Target: SH3b domain-containing protein from Streptomyces.

Target sequence: MSSEELTVAAGTDEAEAAGGAEMTVEAAAARTYAVVADVNVRSGPGTSYGKVGRLRAGSRVSIACQRPGETVTGPTGTSKIWDRIGSGRYVSDTYVKTGSNGYVAPRC

Starting minibinder: DYVEINFEKYKDGVKVEIILISKKGIIIVAAIYFKKNKKGKLVLKEYRAAPFLEKMLKKYGINLREKKKPSQIIKKLKEIKKAAEEVLKLLQ

Modelled complex:
């Protein structure tokens, strides 16, 4: 997958439900989640990707889609899940309070 | 703080995300889905937007449900981005 290029959003989920054929980021974006500790925003799903920003604890993010990447041990545990929160913007799911150890948004 | 418009191409359409990037978070405030119809034209299939952006769209007379050529759609998206930037200024 090319980072930051125009890509098809994966999945058909509204935040809690797989629905019809429409793939909408808006269903996932209707929810925001708190970042639970200061975290770097990466250009891809791993800490080897360049830092493109930083979020403080308490910041809110929406999750456009989620995908596996580098395993990270963070405040909520250990996980390979990375959250795409914008174009070329990823955070490890272990820094995001989603209330789940699994996927809560469409797969990328 | 700023507004980003992201375009995602997929096999039968284009998804557009409008993203507010701020010190307080990174929030997708609109997702707009265009899909090719059987004649190959892009038509609006669905959108959702945060209430403040919906209000702004109405103020500017922006109607996303009109059938438009891709170039006209891009022009409208630039207007939407400008409106979102104005909202960001008011919120700071």
């Amino acid at each position: 997958m090319s980072s930051e290029e125009l890509t098809v959003a994966a999945g058909t989920d509204e935040a809690e439900a797989a629905g019809g054929a429409e793939m909408t980021v808006e269903a996932a974006a209707a929810r925001t989640y708190a970042v639970v500790a200061d975290v770097n925003v990466r250009s891809g799903p791993g800490t080897s990707y360049g830092k493109v920003g930083r979020l403080r604890a308490g910041s809110r993010v929406s999750i456009a889609c989620q995908r596996p990447g580098e395993t990270v041990t963070g405040p909520t545990g250990t996980s390979k899940i990375w959250d795409r929160i914008g174009s070329g913007r990823y955070v490890s799911d272990t820094y995001v309070k989603t209330g789940s150890n699994g996927y809560v948004a469409p797969r990328c | 703080d700023y507004v980003e418009i992201n375009f995602e191409k997929y096999k039968d359409g284009v998804k557009v995300e409008i993203i507010l990037i701020s010190k307080k978070g990174i929030i997708i405030v609109a997702a707009i889905y265009f899909k090719k119809n059987k004649k190959g034209k892009l038509v609006l299939k669905e959108y959702r937007a945060a209430p403040f952006l919906e209000k702004m769209l109405k103020k500017y007379g922006i109607n996303l449900r009109e059938k438009k050529k891709p170039s006209q759609i891009i022009k409208k998206l630039k207007e939407i981005k400008k409106a979102a930037e104005e909202v960001l200024k008011l919120l700071q």

Every structure and outcome here comes from computation, and none from measurement.

## Candidate 1: E17Y and I26A

Provided E17Y and I26A are present, the binder's hold on the target is predicted to loosen. In the starting design, binder E17 on strand 2 forms a salt bridge with target R84. Binder I26 on strand 3 rests against target L55, I85 and R89, while its backbone hydrogen-bonds to target R60 and S62. The candidate cannot be placed reliably. Tyrosine removes a charge and alanine removes hydrophobic bulk, so either could be responsible. The starting design remains the baseline.

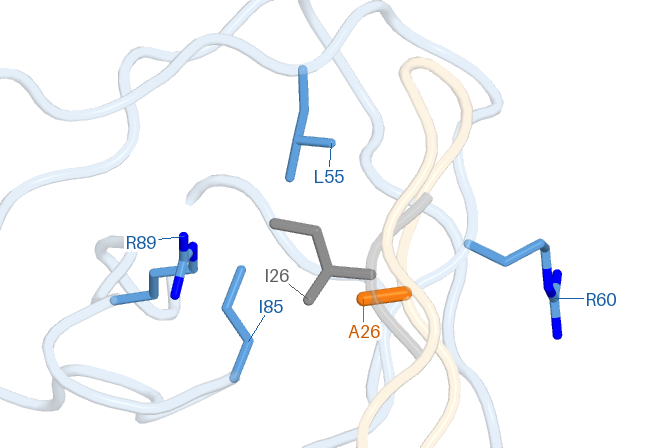
I26A laid onto the earlier pose, with the old side chain in gray, the new one in orange and target L55, R60, I85 and R89 in blue. Each close-up shows one of several predicted models, with close polar atoms joined by dashes; some don't hold up in repeat predictions, and the text doesn't count them.

## Candidate 2: I26D

Against the baseline, I26D is predicted to make a poorer binder. No trustworthy pose emerges, but a likely cause is that aspartate brings a charge that prefers water to the hydrophobic surface of target L55 and I85. The nearby positive charge of target R89 apparently does not compensate.

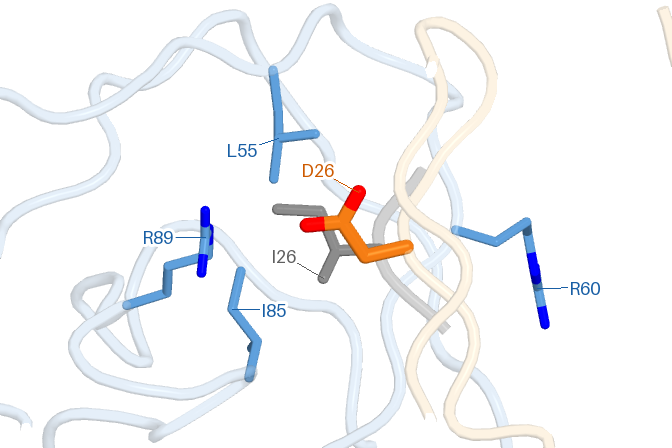
I26D laid onto the earlier pose, beside target L55, R60, I85 and R89.

## Candidate 3: E17I

With E17I in place, the modelled binder plausibly binds about the same. The salt bridge to target R84 gives way to a glancing contact, and the pose shifts. Binder N6 moves its hydrogen bond to the backbone of target S87, binder I28 gains packing against target S62, and binder I26 leaves target R89. The salt bridge seems dispensable here, but the replacement is not kept.

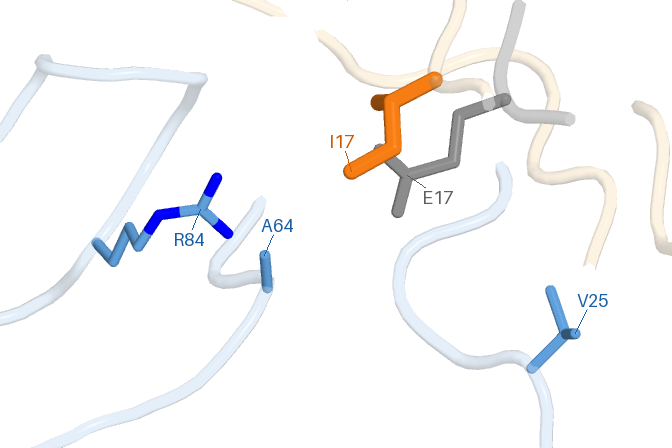
E17I with target V25, A64 and R84.

## Candidate 4: K15L

The K15L candidate is expected to bind more strongly than the baseline. Binder K15 on strand 2 has no lasting contact with the target, whereas leucine lies against target T24. A nonpolar side chain may suit the threonine's methyl group, although the binder also adopts a different pose, so the gain need not come from this contact alone. K15L enters the baseline.

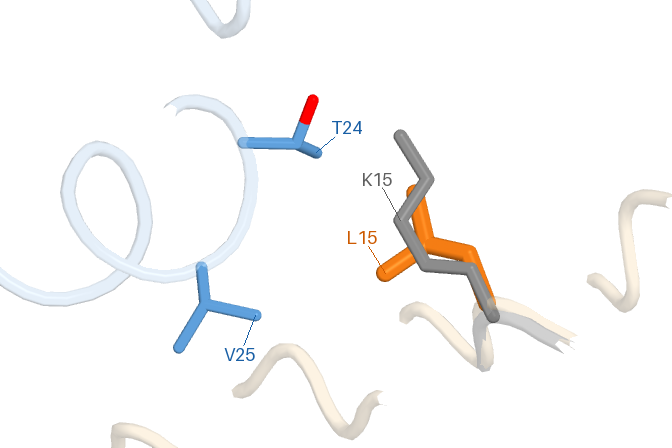
K15L with target T24 and V25, the old binder laid onto the new pose.

## Candidate 5: I26Y

The prediction for I26Y is a setback. Isoleucine fits against target L55, I85 and R89, while the tyrosine candidate has no dependable placement. A long aromatic side chain with a polar tip probably has an unsuitable shape for this patch, and might disturb the adjoining backbone hydrogen bonds.

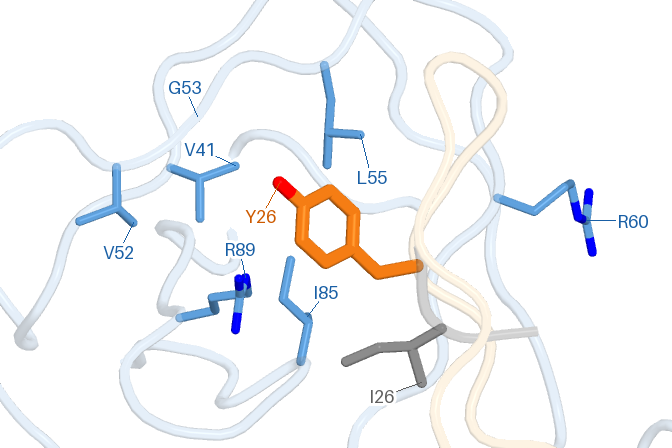
I26Y among target residues including V41, L55, R60, I85 and R89.

## Candidate 6: E46D

With E46D present, the binder's predicted grip stays about as it is. Binder E46 on strand 4 leans on target V25; the shorter aspartate keeps the charge but makes no stable contact, and the pose shifts. That packing appears to contribute little. The baseline keeps E46.

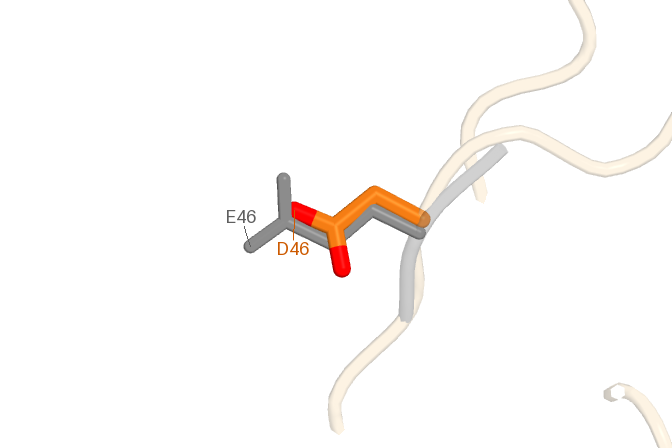
E46D, the old binder laid onto the new pose, with no target residue close enough to draw.

## Candidate 7: I26T

Compared with the baseline, I26T is predicted to leave a far poorer binder, and its pose is uncertain. Threonine branches like isoleucine, but it is smaller and presents a hydroxyl where target L55 and I85 previously meet hydrocarbon. Taken with aspartate and tyrosine, this suggests that the site selects for both hydrophobicity and shape.

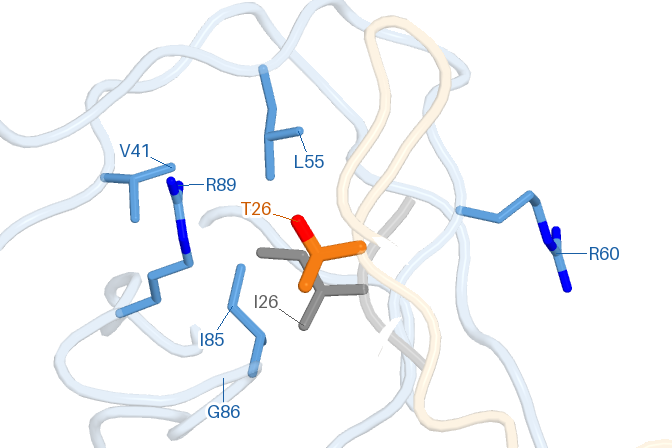
I26T with target V41, L55, R60, I85, G86 and R89.

## Candidate 8: K9E and I27L

With K9E and I27L in place, the binder plausibly binds worse, going by the prediction. Binder K9 on strand 1 has no regular target partner, while binder I27 on strand 3 nestles against target T32, R60 and V61. Leucine's different branching could spoil that fit, but the new contacts are uncertain and the charge reversal cannot be ruled out.

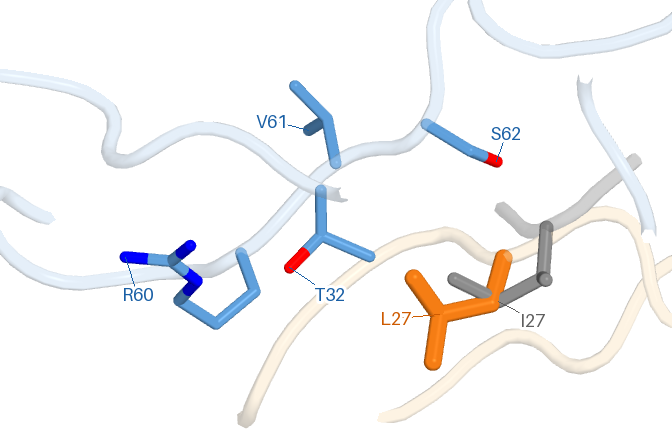
I27L with target T32, R60, V61 and S62.

## Candidate 9: I28P

The I28P candidate is expected to show far weaker binding than the baseline. Binder I28 on strand 3 contacts target A28, S62 and A64, and its backbone hydrogen-bonds to S62. No reliable pose is found with proline. It lacks a backbone NH and fits poorly within strands, so it probably disrupts both the hydrogen bonding and the strand's shape.

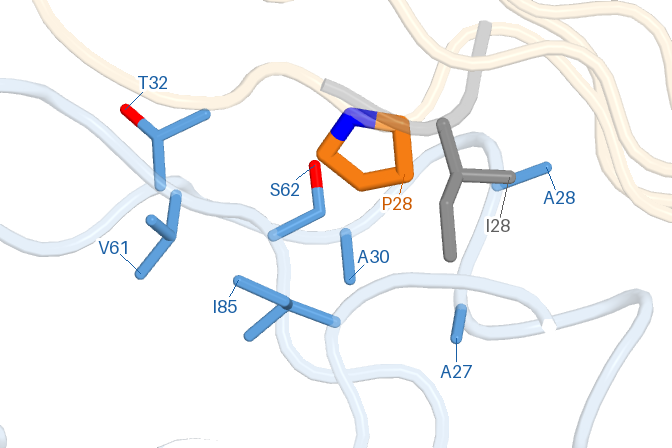
I28P laid onto the earlier pose, near target residues including A28, T32, V61 and S62.

## Candidate 10: N6H and I21Y

For N6H with I21Y, the computed result is a step backward. Binder N6 on strand 1 sits against target S87, and binder I21 on strand 2 only grazes target R89. Both replacements introduce rings that might crowd this edge of the interface. Without a credible pose or separate candidates, neither can be singled out.

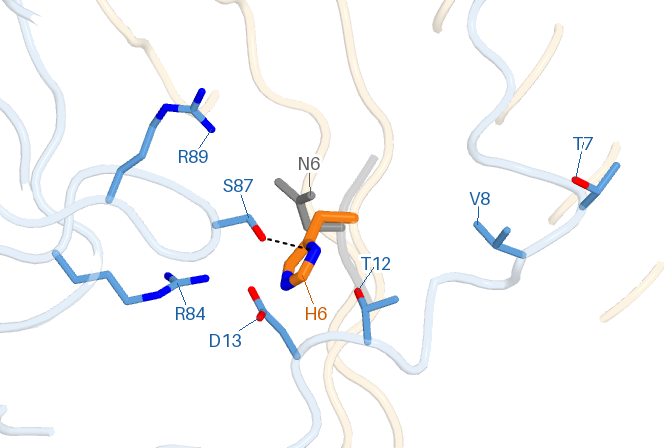
N6H with target residues including R84, S87 and R89.

## Candidate 11: K11M and I27M

Provided K11M and I27M are present, the binder's hold is expected to weaken. Binder K11, in a loop, just brushes target E22, whereas binder I27 is seated against target T32, R60 and V61. The new pose is unresolved. Flexible methionine may fill the I27 site less well, though this candidate, like the one with I27L, carries a second replacement that could matter.

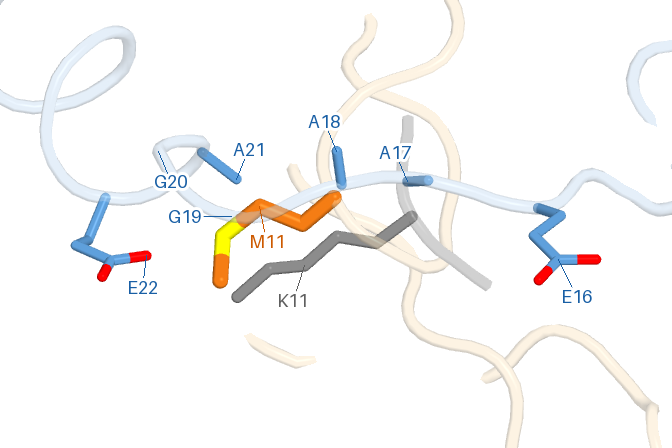
K11M laid onto the earlier pose, beside target E16 through E22.

## Candidate 12: M56K

Against the baseline, M56K is predicted to give a better binder. Neither side chain at this position on binder helix 1 keeps contact with the target, so direct contacts do not explain the gain. The pose shifts, and lysine may act indirectly by suiting the helix surface. M56K joins K15L in the baseline.

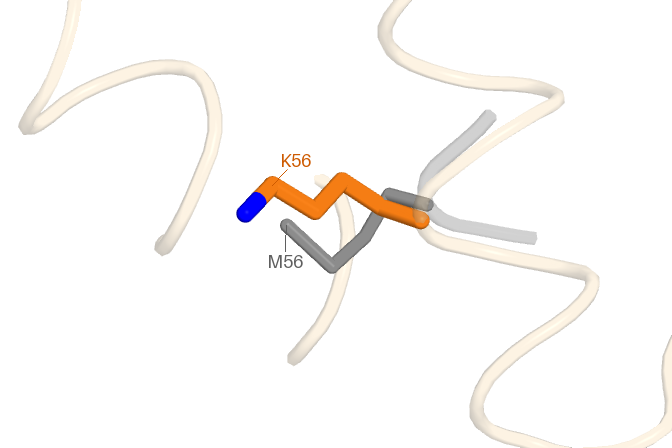
M56K, the old binder laid onto the new pose, with no target residue within drawing range.

## Candidate 13: Q72E

With Q72E in place, the modelled binder plausibly binds less well. This position on binder helix 2 has no settled target contact before or after. As the pose shifts, binder Y10 gains a hydrogen bond to the backbone of target G20 and binder Y33 meets target A21. These additions leave the decline unexplained, and show that new contacts need not mean a better design.

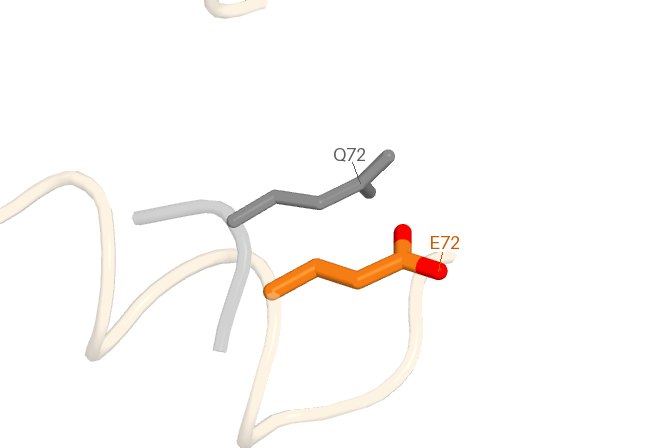
Q72E, with no target residue near enough to show.

## Candidate 14: Y33R and L77E

The candidate with Y33R and L77E is expected to bind far more strongly than the baseline. Binder Y33 on strand 3 skims target V25, while arginine has no persistent contact; position 77 on binder helix 2 has none either way. In the shifted pose, binder I28 gains packing against target S62 and binder P51 against target E26. The new charged residues may favor a better seating indirectly, but their contributions cannot be separated. Both are carried forward.

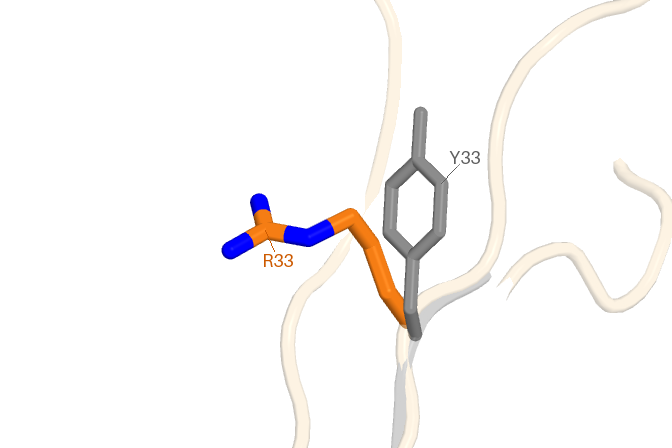
Y33R, the old binder laid onto the new pose, with no target residue close enough to appear.

## Candidate 15: G25W

The prediction for G25W is a large setback. Binder G25 on strand 3 lightly touches target L55, S59 and R60. Tryptophan presses against target V25 and R60, but the pose shifts and binder I28 loses its packing with target S62. The bulky ring probably displaces the strand, costing more than its own contacts return.

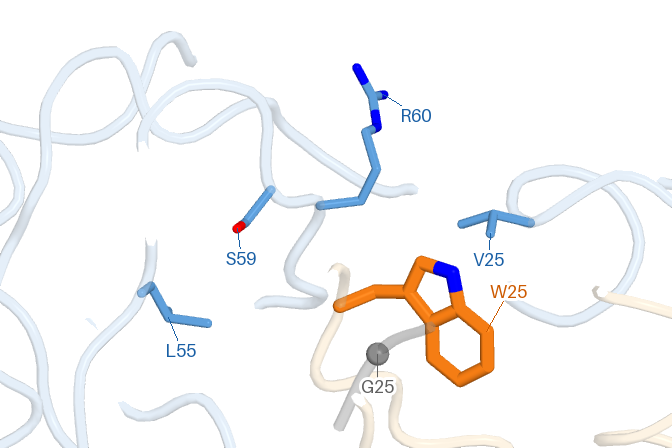
G25W with target V25, L55, S59 and R60.

## Candidate 16: V87K

Once V87K is present, the binder's grip is predicted to slacken. Binder V87 on helix 2 rests on target A27, and lysine does not maintain that contact. A compact nonpolar side chain is presumably a better partner for alanine's methyl group than a long, charged one.

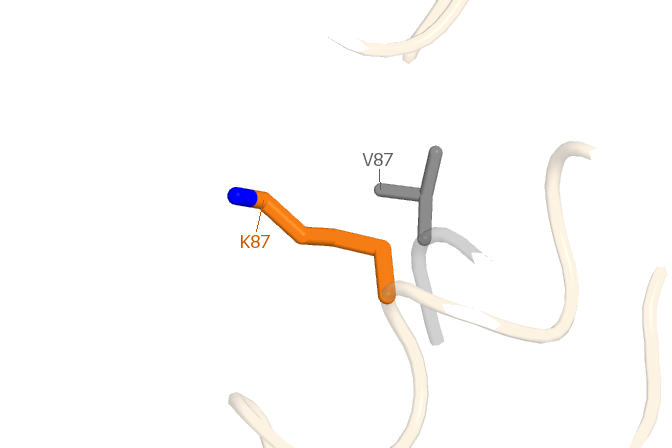
V87K, the old binder laid onto the new pose, with no target residue near enough to draw.

## Candidate 17: A50D and V87L

Relative to the baseline, A50D with V87L is predicted to make a much poorer binder. Binder A50, in a loop, fits against target A27 and A28, and binder V87 also meets A27. Neither new residue holds on to the target, the pose shifts, and binder P51 loses its packing with target E26. Aspartate's charge and leucine's extra bulk could each upset this close nonpolar fit.

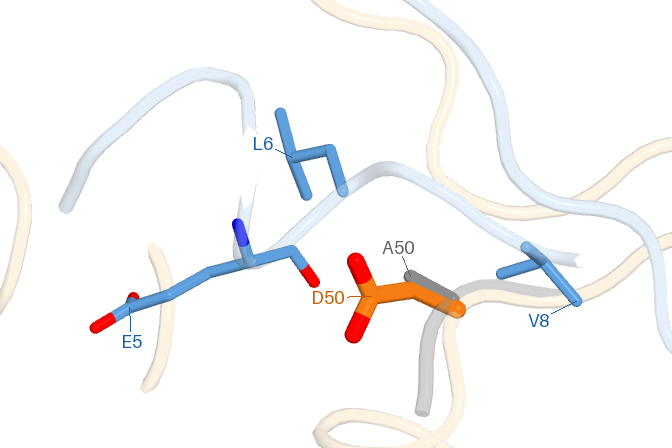
A50D with target E5, L6 and V8, the old binder laid onto the new pose.

## Candidate 18: G25Q and F52V

With G25Q and F52V in place, the binder plausibly binds worse, as modelled. Binder F52 on helix 1 covers target M23, E26 and A27 and shares a backbone hydrogen bond with E26; valine retains only the A27 contact. Binder Q25 goes beyond glycine's faint contacts, hydrogen-bonding to target T24 and lying against target R60.

Elsewhere, binder I27 and V29 gain packing with target T24 and A27 respectively, while binder I28 and P51 lose theirs with target S62 and E26. Losing the aromatic ring is a reasonable explanation, but glutamine may contribute, since G25W also costs the I28 packing.

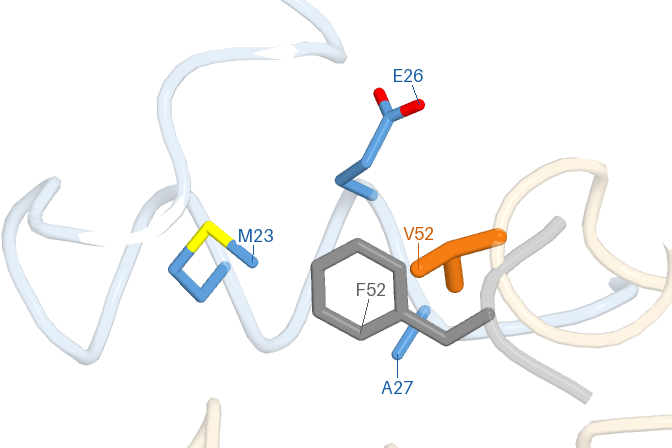
F52V with target M23, E26 and A27.

## Candidate 19: I27V and L91V

For I27V with L91V, the computed result is a setback. Binder I27 reaches target A28, T32, R60 and V61, whereas valine keeps only T32. Binder L91 on helix 2 lies against target M23 and A27, while valine scarcely reaches M23. Both side chains stay hydrophobic but shrink, so reduced packing at either site could account for the result.

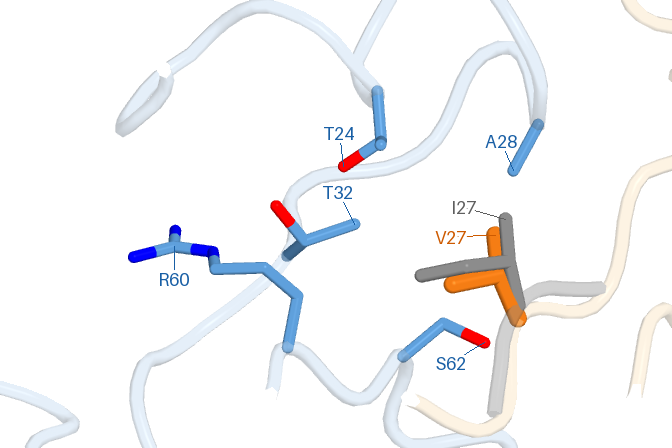
I27V with target T24, A28, T32, R60 and S62, the old binder laid onto the new pose.

## Resulting design

The best design is candidate 14, which carries K15L, Y33R, M56K and L77E. It is predicted to bind far better than the starting design, and its interface is modelled with confidence.

Final sequence: DYVEINFEKYKDGVLVEIILISKKGIIIVAAIRFKKNKKGKLVLKEYRAAPFLEKKLKKYGINLREKKKPSQIIKKEKEIKKAAEEVLKLLQ

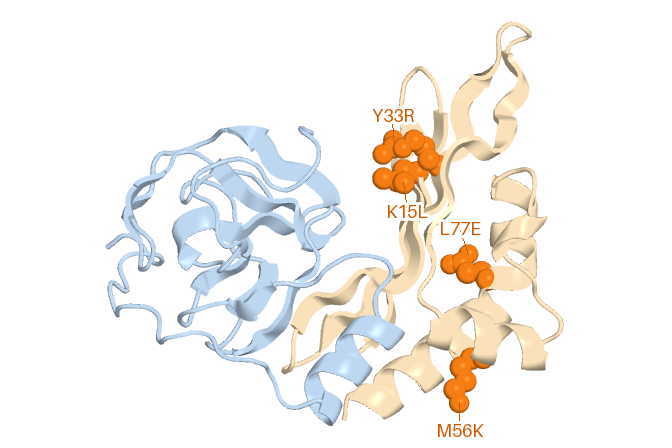
The final complex, with the target in pale blue, the binder in pale orange and the side chains that differ from the start as orange spheres.

## What the target wants

The predictions favor a binder strand that pairs with the target's backbone. Binder K24 and I26 hydrogen-bond to target R60, binder I26 and I28 to target S62, and binder I28 also to target A29. Isoleucine is the favored residue among those tried at binder position 26, facing target L55, I85 and R89; charged, small polar and aromatic alternatives all fare worse. Binder I27 and I28 extend the hydrophobic packing, though the evidence for I27 comes only from paired replacements. Bulk at binder position 25 and proline at 28 are strongly disfavored.

A second patch, on target M23, E26, A27 and A28, takes nonpolar binder side chains: small A50, P51, aromatic F52, and aliphatic V87 and L91. Candidates that add charge or change size here do worse, although only V87K is tested alone.

At the polar edge, binder E4 forms a salt bridge with target R89, and binder E8 and E17 with target R84, though E17 appears replaceable in the starting design. None of the retained replacements is itself among the final design's main contacts. The predictions therefore favor preserving the paired strand and both nonpolar patches, while varying surrounding positions that may change how the binder sits.